# Design review: a helical minibinder against a bacterial CBS domain-containing protein

## The starting design and how it sat

The target was a bacterial CBS domain-containing protein: MPTIRKIMKPDPITVGPEDSIQAVLELLIENRISGVPVVDADNSILGVLSEKDVLKVFYEPESDTVASIMTHDPTTVDIEAPLVDVVDCLMTHDFRRVLIHEKGKLVGLISRADIMPAILRSLLHRVG

The starting design was a 63-residue minibinder: SDAGDSPEQRAIRREIRKHQRLAKFSFKFAKETDDVKEKAIGIKAFRLAILLIRRLRKELAAL

This is the structural model for those sequences.
Amino acid sequence: MPTIRKIMKPDPITVGPEDSIQAVLELLIENRISGVPVVDADNSILGVLSEKDVLKVFYEPESDTVASIMTHDPTTVDIEAPLVDVVDCLMTHDFRRVLIHEKGKLVGLISRADIMPAILRSLLHRVG
Amino acid sequence: SDAGDSPEQRAIRREIRKHQRLAKFSFKFAKETDDVKEKAIGIKAFRLAILLIRRLRKELAAL
């Protein structure tokens, strides 16, 4: 199995907790992504803003910042963890990408599409 | 039952469960994606995971 470091997408698009919800929605549309990690100025993971979180705007239209609607305490995977931990996270959570951290700092993301070629290669190697 | 398994039998059962998870993941991926290449990758991974489960079950039965 290849390592998380080899598969992950580094330097992900992120937002801050004080960013306006409107600016982030425009970012999501422009980049064609369904959610985004929320980090502080030191790149420490604070949360995620997913499609489910965006729907909260309909219930709290006066909310102005990412922090007001984001999911706190997101599930993350350490960069040194086994790749199967990423598979497990992708199977069980609404956020379509897994946040990869190194000592609490965001270092990358892995989507289902990112991991499938690695899964296939591992299965081919095992069969052979 | 798991209570009577040797260390070798338990290891094989863990590998079966691992490949069952990968098969389910791969099938769901192939079903949900609109991308033809991604669908093909998912279907192939699903088929290989099923093949490995069958081989592991045969190996387990031989112990």

All structures and binding changes described here were computed from predicted interfaces, and none was measured.

Two binder helices lay across a largely hydrophobic, helical surface. On the first, Leu22, Lys24, Phe25 and Phe29 covered target side chains including Val87, Met91, Met116 and Ile119. The second ran from Ile41 to Arg55, following the target from Met116 to Val127. Binder Glu15 and Arg21 formed salt bridges with target Arg126 and Asp88, respectively, while binder Lys28 sat near the like-charged target Arg112.

## The first helix and the interface rim

The Lys18 to Tyr variant outperformed the starting design in predicted binding. The lysine had made no lasting target contact, whereas the tyrosine rested against target Val84, and binder Leu22 gained contact with target Leu123. An aromatic ring probably suited this nonpolar spot better than a flexible, charged chain. The variant became the running best.

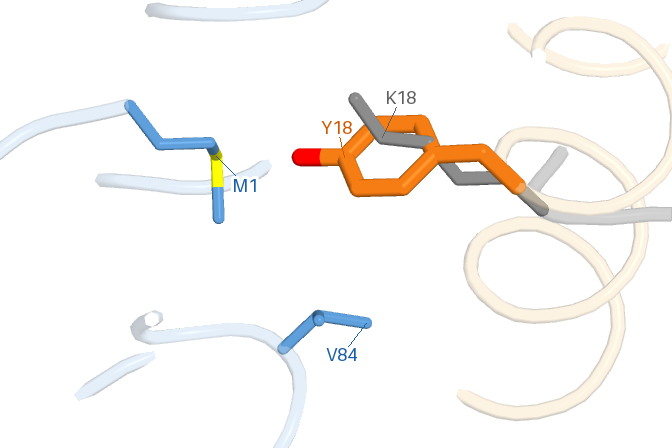
Lys18 to Tyr near target Met1 and Val84, with the old side chain gray, the new one orange and target residues blue. Throughout, dashed lines are the polar contacts of just the one model drawn; the text counts only contacts that most of the models share.

Glu15 to Lys, Leu22 to Val, Phe25 to Trp and Leu51 to Met together seemed to hurt predicted binding. Lys15 lost the salt bridge to target Arg126. Trp25 kept target Leu90, Met91 and Arg112 but gave up Val87, Ile115, Met116 and Ile119, suggesting that the larger ring sat less deeply. Val22 traded target Ile119 for Met91, and Met51 still met target Val127. Contacts shifted elsewhere too, so no single cause could be assigned.

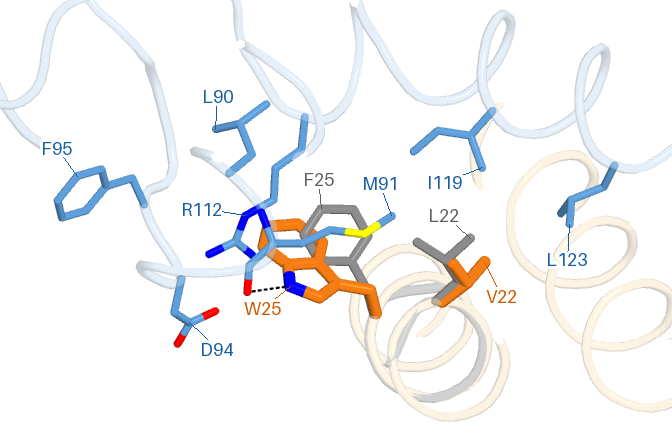
Phe25 to Trp and Leu22 to Val, with the old binder laid onto the new pose, among target residues including Leu90, Met91, Arg112 and Ile119.

Under Arg55 to Glu, the modelled interface became weaker. The arginine had hydrogen-bonded to the backbone of target Val127, and the glutamate found no stable partner. A shorter side chain that accepts hydrogen bonds presumably could not replace a long donor. Arg55 stayed.

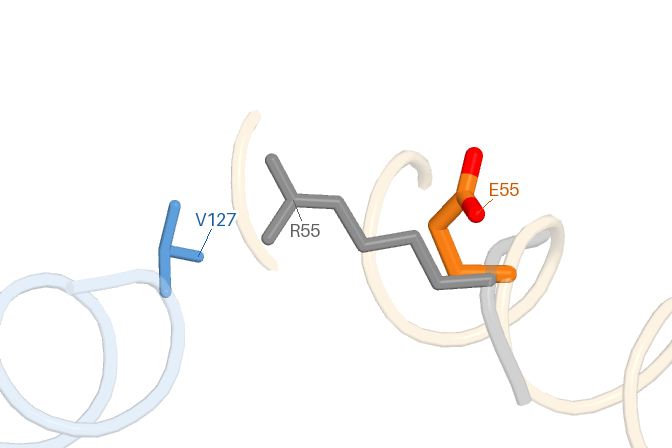
Arg55 to Glu beside target Val127.

## The faces of both helices

Arg21 to Met, Lys44 to Glu, Ala45 to Ser and Leu48 to Met jointly weakened predicted affinity. Met21 exchanged the salt bridge with target Asp88 for packing against Val84 and Val87. Ala45 had sat against target Leu120, while the more polar serine only grazed that hydrophobic patch. Glu44 and Met48 kept their predecessors' partners, leaving the lost bridge and looser packing as the likelier costs.

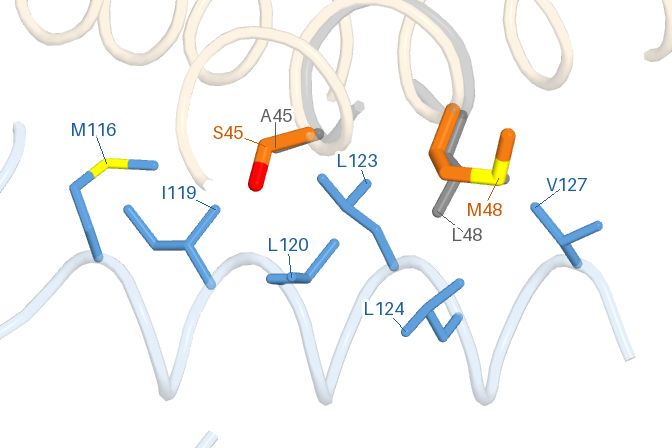
Leu48 to Met and Ala45 to Ser against target Met116, Ile119, Leu120, Leu123, Leu124 and Val127.

For the variant combining His19 to Glu, Gly42 to Met, Ala45 to Val and Leu52 to Val, expected binding was far weaker than the running best's. No reliable binding pose emerged. Gly42 and Ala45 had faced target Met116 and Leu120, respectively, so larger side chains may have crowded the interface. Shortening Leu52 may also have cost its hold on target Arg126 and Val127.

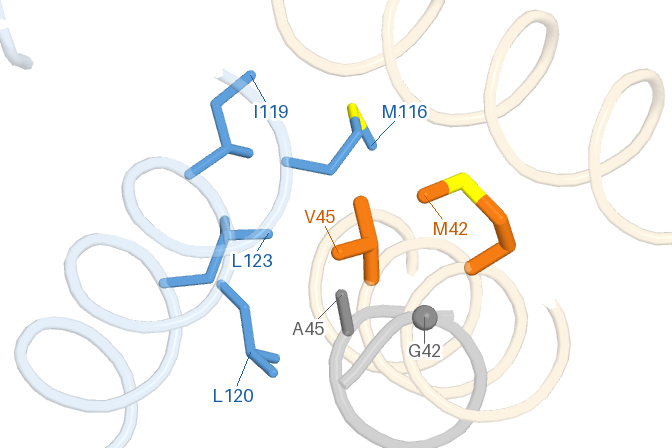
Ala45 to Val and Gly42 to Met near target Met116, Ile119, Leu120 and Leu123.

Once the binder acquired Ser26 to Val, Glu38 to Phe, Ala49 to Leu and Leu52 to Asn, the complex was predicted to be much less stable. Its placement was too uncertain to read contacts from. Plausibly, leucine overfilled the space Ala49 had occupied against target Leu123, or polar Asn52 was a poor partner for target Val127. Ser26 and Glu38 had only brushed the target.

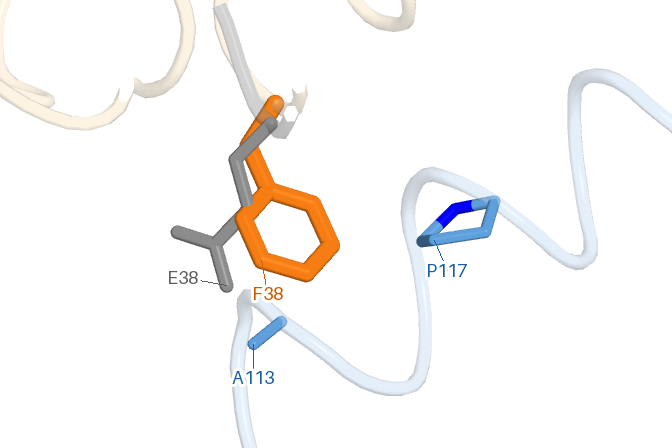
Glu38 to Phe near target Ala113 and Pro117.

The variant with Leu22 to Met, Glu38 to Pro, Leu48 to Ile and Arg55 to Tyr greatly underperformed the running best in predicted binding. The model could not settle on a pose. Proline can disrupt a helix, and the group also replaced the hydrogen-bond partner of target Val127 and two leucines that had lain against target Leu123. These effects could not be separated.

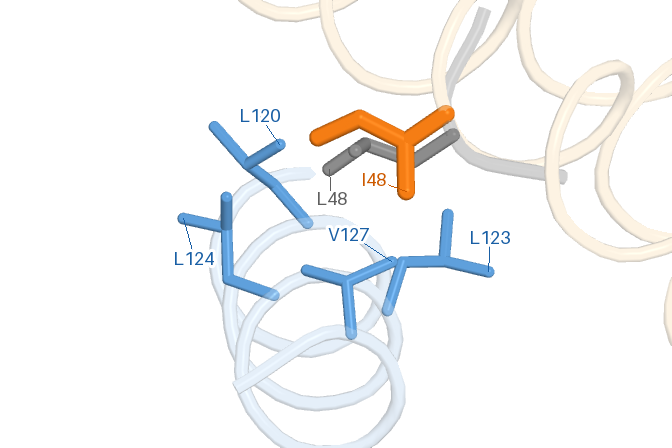
Leu48 to Ile beside target Leu120, Leu123, Leu124 and Val127.

Tyr18 to Val, Arg21 to Glu, Ser26 to Lys and Leu52 to Val appeared to hurt predicted binding severely. With no dependable pose, the reasons had to be inferred from the running best. Glu21 would have faced the like-charged target Asp88, and Lys26 would have brought a long, charged chain toward target Met116 and Ile119. Both valines also shortened side chains that had reached the target.

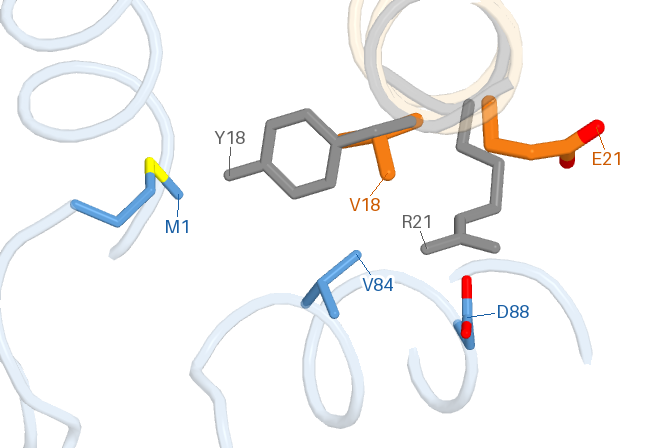
Arg21 to Glu and Tyr18 to Val, with the variant laid onto the earlier design's pose, near target Met1, Val84 and Asp88.

## Around target Leu123, Met91 and Arg112

Under Leu48 to Ile alone, the computed interface was about as strong as before. Isoleucine met the same target residues, Leu123, Leu124 and Val127, so this patch apparently accepted either branching pattern. The running best, still the Tyr18 variant, kept its leucine.

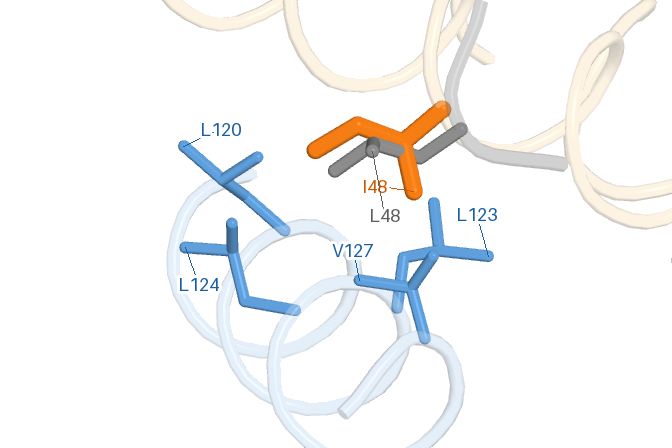
Leu48 to Ile facing target Leu120, Leu123, Leu124 and Val127.

Lys24 to Asp improved predicted affinity for the target. The lysine had leaned on target Met91, which the shorter aspartate scarcely reached. The contacts did not explain the gain, although reducing the positive charge on this lysine- and arginine-rich helix may have helped. Asp24 was carried forward.

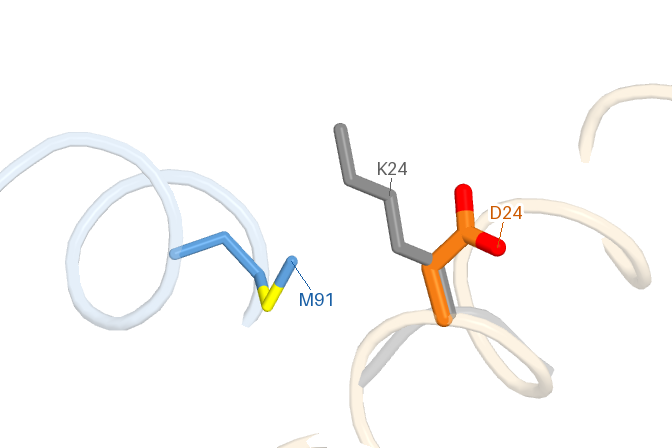
Lys24 to Asp next to target Met91.

For the Glu32 to Tyr variant, binding was expected to be weaker than the running best's. Glu32 had formed a salt bridge with target Arg112 in that design, and the tyrosine made no sustained contact in its place. Binder Leu22 and Lys28 also lost their packing against target Leu123 and Met91, respectively. In this setting, a charge pair seemed to have been surrendered with no packing in return.

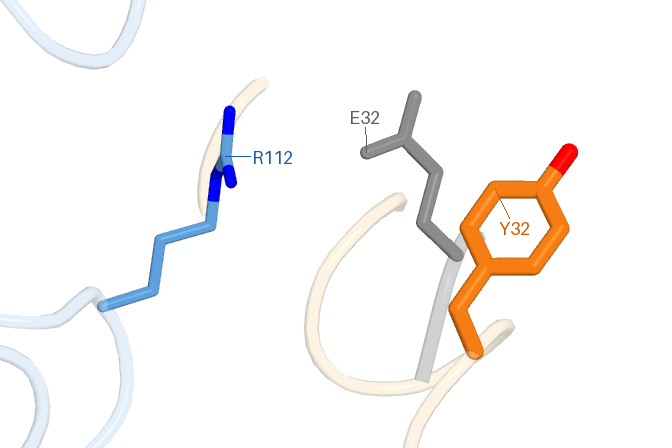
Glu32 to Tyr near target Arg112.

When the binder acquired Leu48 to Ile, now alongside Asp24, the modelled complex was about as stable as before. Ile48 again covered target Leu123, Leu124 and Val127. Binder Ser26 moved into contact with target Met116 without evident benefit, and the running best was unchanged.

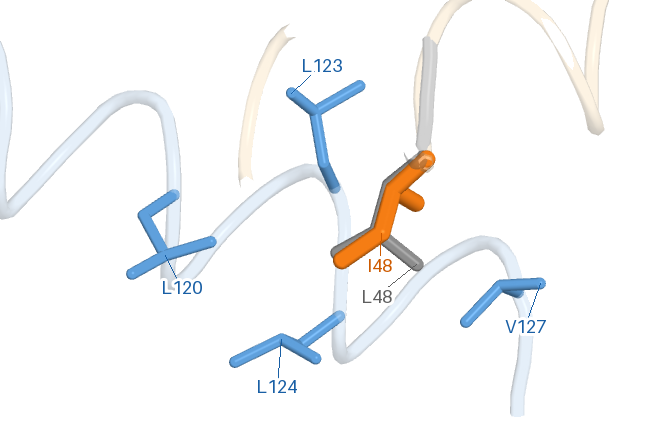
Leu48 to Ile in the Asp24 design, with target Leu120, Leu123, Leu124 and Val127.

The variant combining Ser26 to Ala, Phe27 to Leu, Glu32 to Tyr and Leu48 to Ile outperformed the running best in predicted binding. Ala26 nestled against target Met116, which the serine had only skimmed. Tyr32 again gave up the salt bridge, but this time lay against target Phe95 and Arg112. Binder Phe25 and Lys28 also reached Phe95, and Lys28 left the vicinity of Arg112 and paired with target Asp94. Position 27 stayed off the target, and Ile48 kept the same partners.

Engaging the Asp94 and Phe95 loop probably repaid the lost bridge. Since Tyr32 alone had lowered predicted binding and Ile48 alone had been neutral, the credit belonged to the combination. All four substitutions were carried forward.

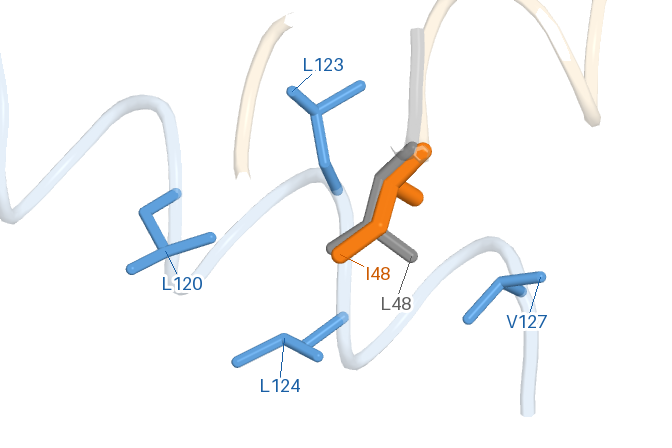
Leu48 to Ile within the combined variant, against target Leu120, Leu123, Leu124 and Val127.

## Target Arg126 and the hydrophobic center

Glu15 to Asp seemed not to matter for predicted binding. The shorter acid still formed the salt bridge with target Arg126, suggesting that charge counted for more than length here. Glu15 was retained.

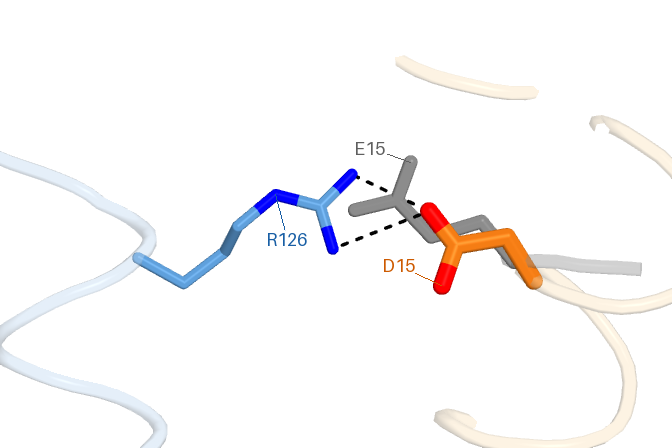
Glu15 to Asp opposite target Arg126.

Under Phe29 to Val, the predicted interface became weaker. Valine still touched target Phe95 and Met116 but no longer Arg112, whose flat, charged group suits an aromatic partner. The binder also lost contacts from Ala26 to Met116, Ala45 to Leu120 and Lys28 to Asp94. A new salt bridge between binder Glu38 and target Arg112 apparently did not compensate, and Phe29 stayed.

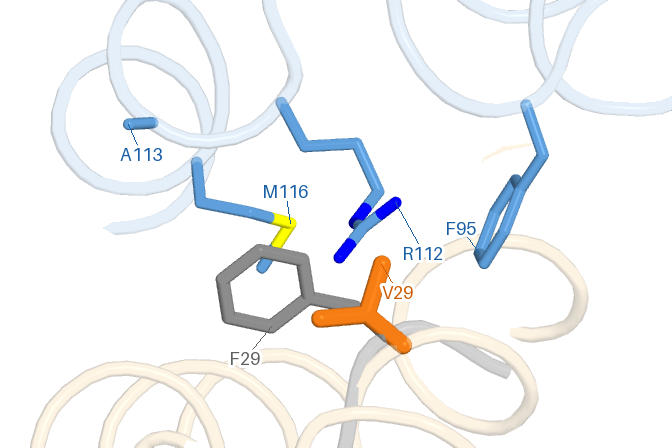
Phe29 to Val among target Phe95, Arg112, Ala113 and Met116.

Tyr18 to Phe, Leu22 to Gln, Leu52 to Tyr and Leu56 to Phe together weakened predicted affinity sharply. No trustworthy pose was obtained. Glutamine would have placed a polar amide where Leu22 had covered target Ile119 and Leu123, and the new rings at 52 and 56 may have crowded target Arg126. Neither explanation was tested separately.

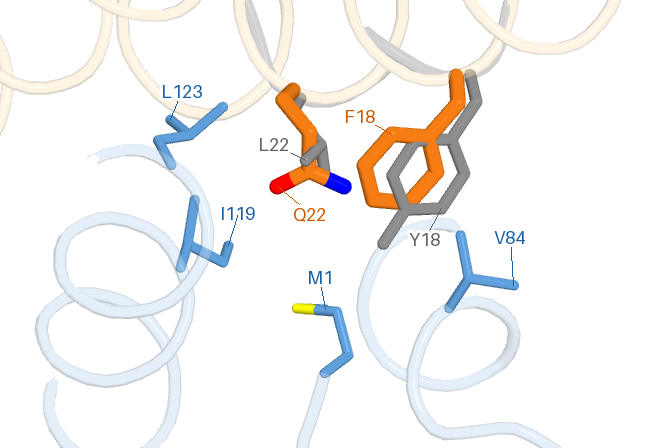
Leu22 to Gln and Tyr18 to Phe, with the variant laid onto the earlier design's pose, near target Met1, Val84, Ile119 and Leu123.

## The final design and what the target wants

The best design overall carried Lys18 to Tyr, Lys24 to Asp, Ser26 to Ala, Phe27 to Leu, Glu32 to Tyr and Leu48 to Ile: SDAGDSPEQRAIRREIRYHQRLADFALKFAKYTDDVKEKAIGIKAFRIAILLIRRLRKELAAL

Its interface was modelled with confidence, and its predicted binding was far better than the starting design's.

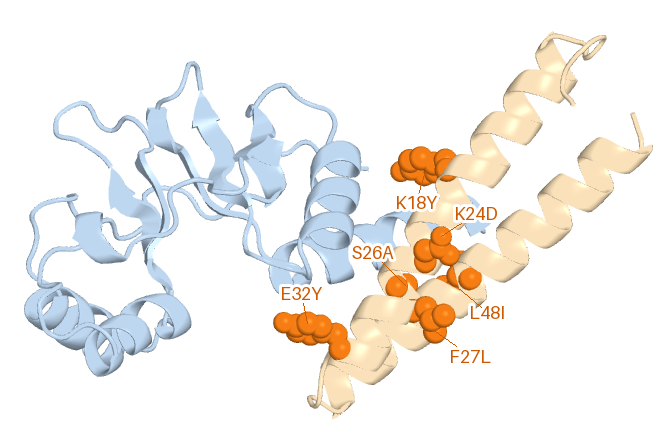
The final complex, with the target pale blue, the binder pale orange and side chains that differ from the start as orange spheres.

The predictions favored an aromatic center, with binder Phe25 spanning the surface from target Val87 to Ile119 and Phe29 against target Phe95, Arg112 and Met116. Tyr18 extended the packing to target Val84, while Tyr32 was favored only in a combination where it reached Phe95. Aliphatic side chains covered the target's last helix, including binder Leu22, Leu52 and either leucine or isoleucine at 48. Alanine fitted the close approaches at 26, 45 and 49.

At the rim, the predictions favored keeping an acid at binder position 15 for target Arg126, Arg21 for Asp88, Lys28 for Asp94 and Arg55 for the Val127 backbone. Aspartate was preferred to lysine at 24.

The clearest things to avoid were valine at 29 and glutamate at 55. The predictions also disfavored variants that reversed the charges at 15 or 21, put tryptophan at 25, enlarged the side chains at 26, 42, 45 or 49, or replaced Leu22 or Leu52, although those warnings rested on grouped substitutions alone.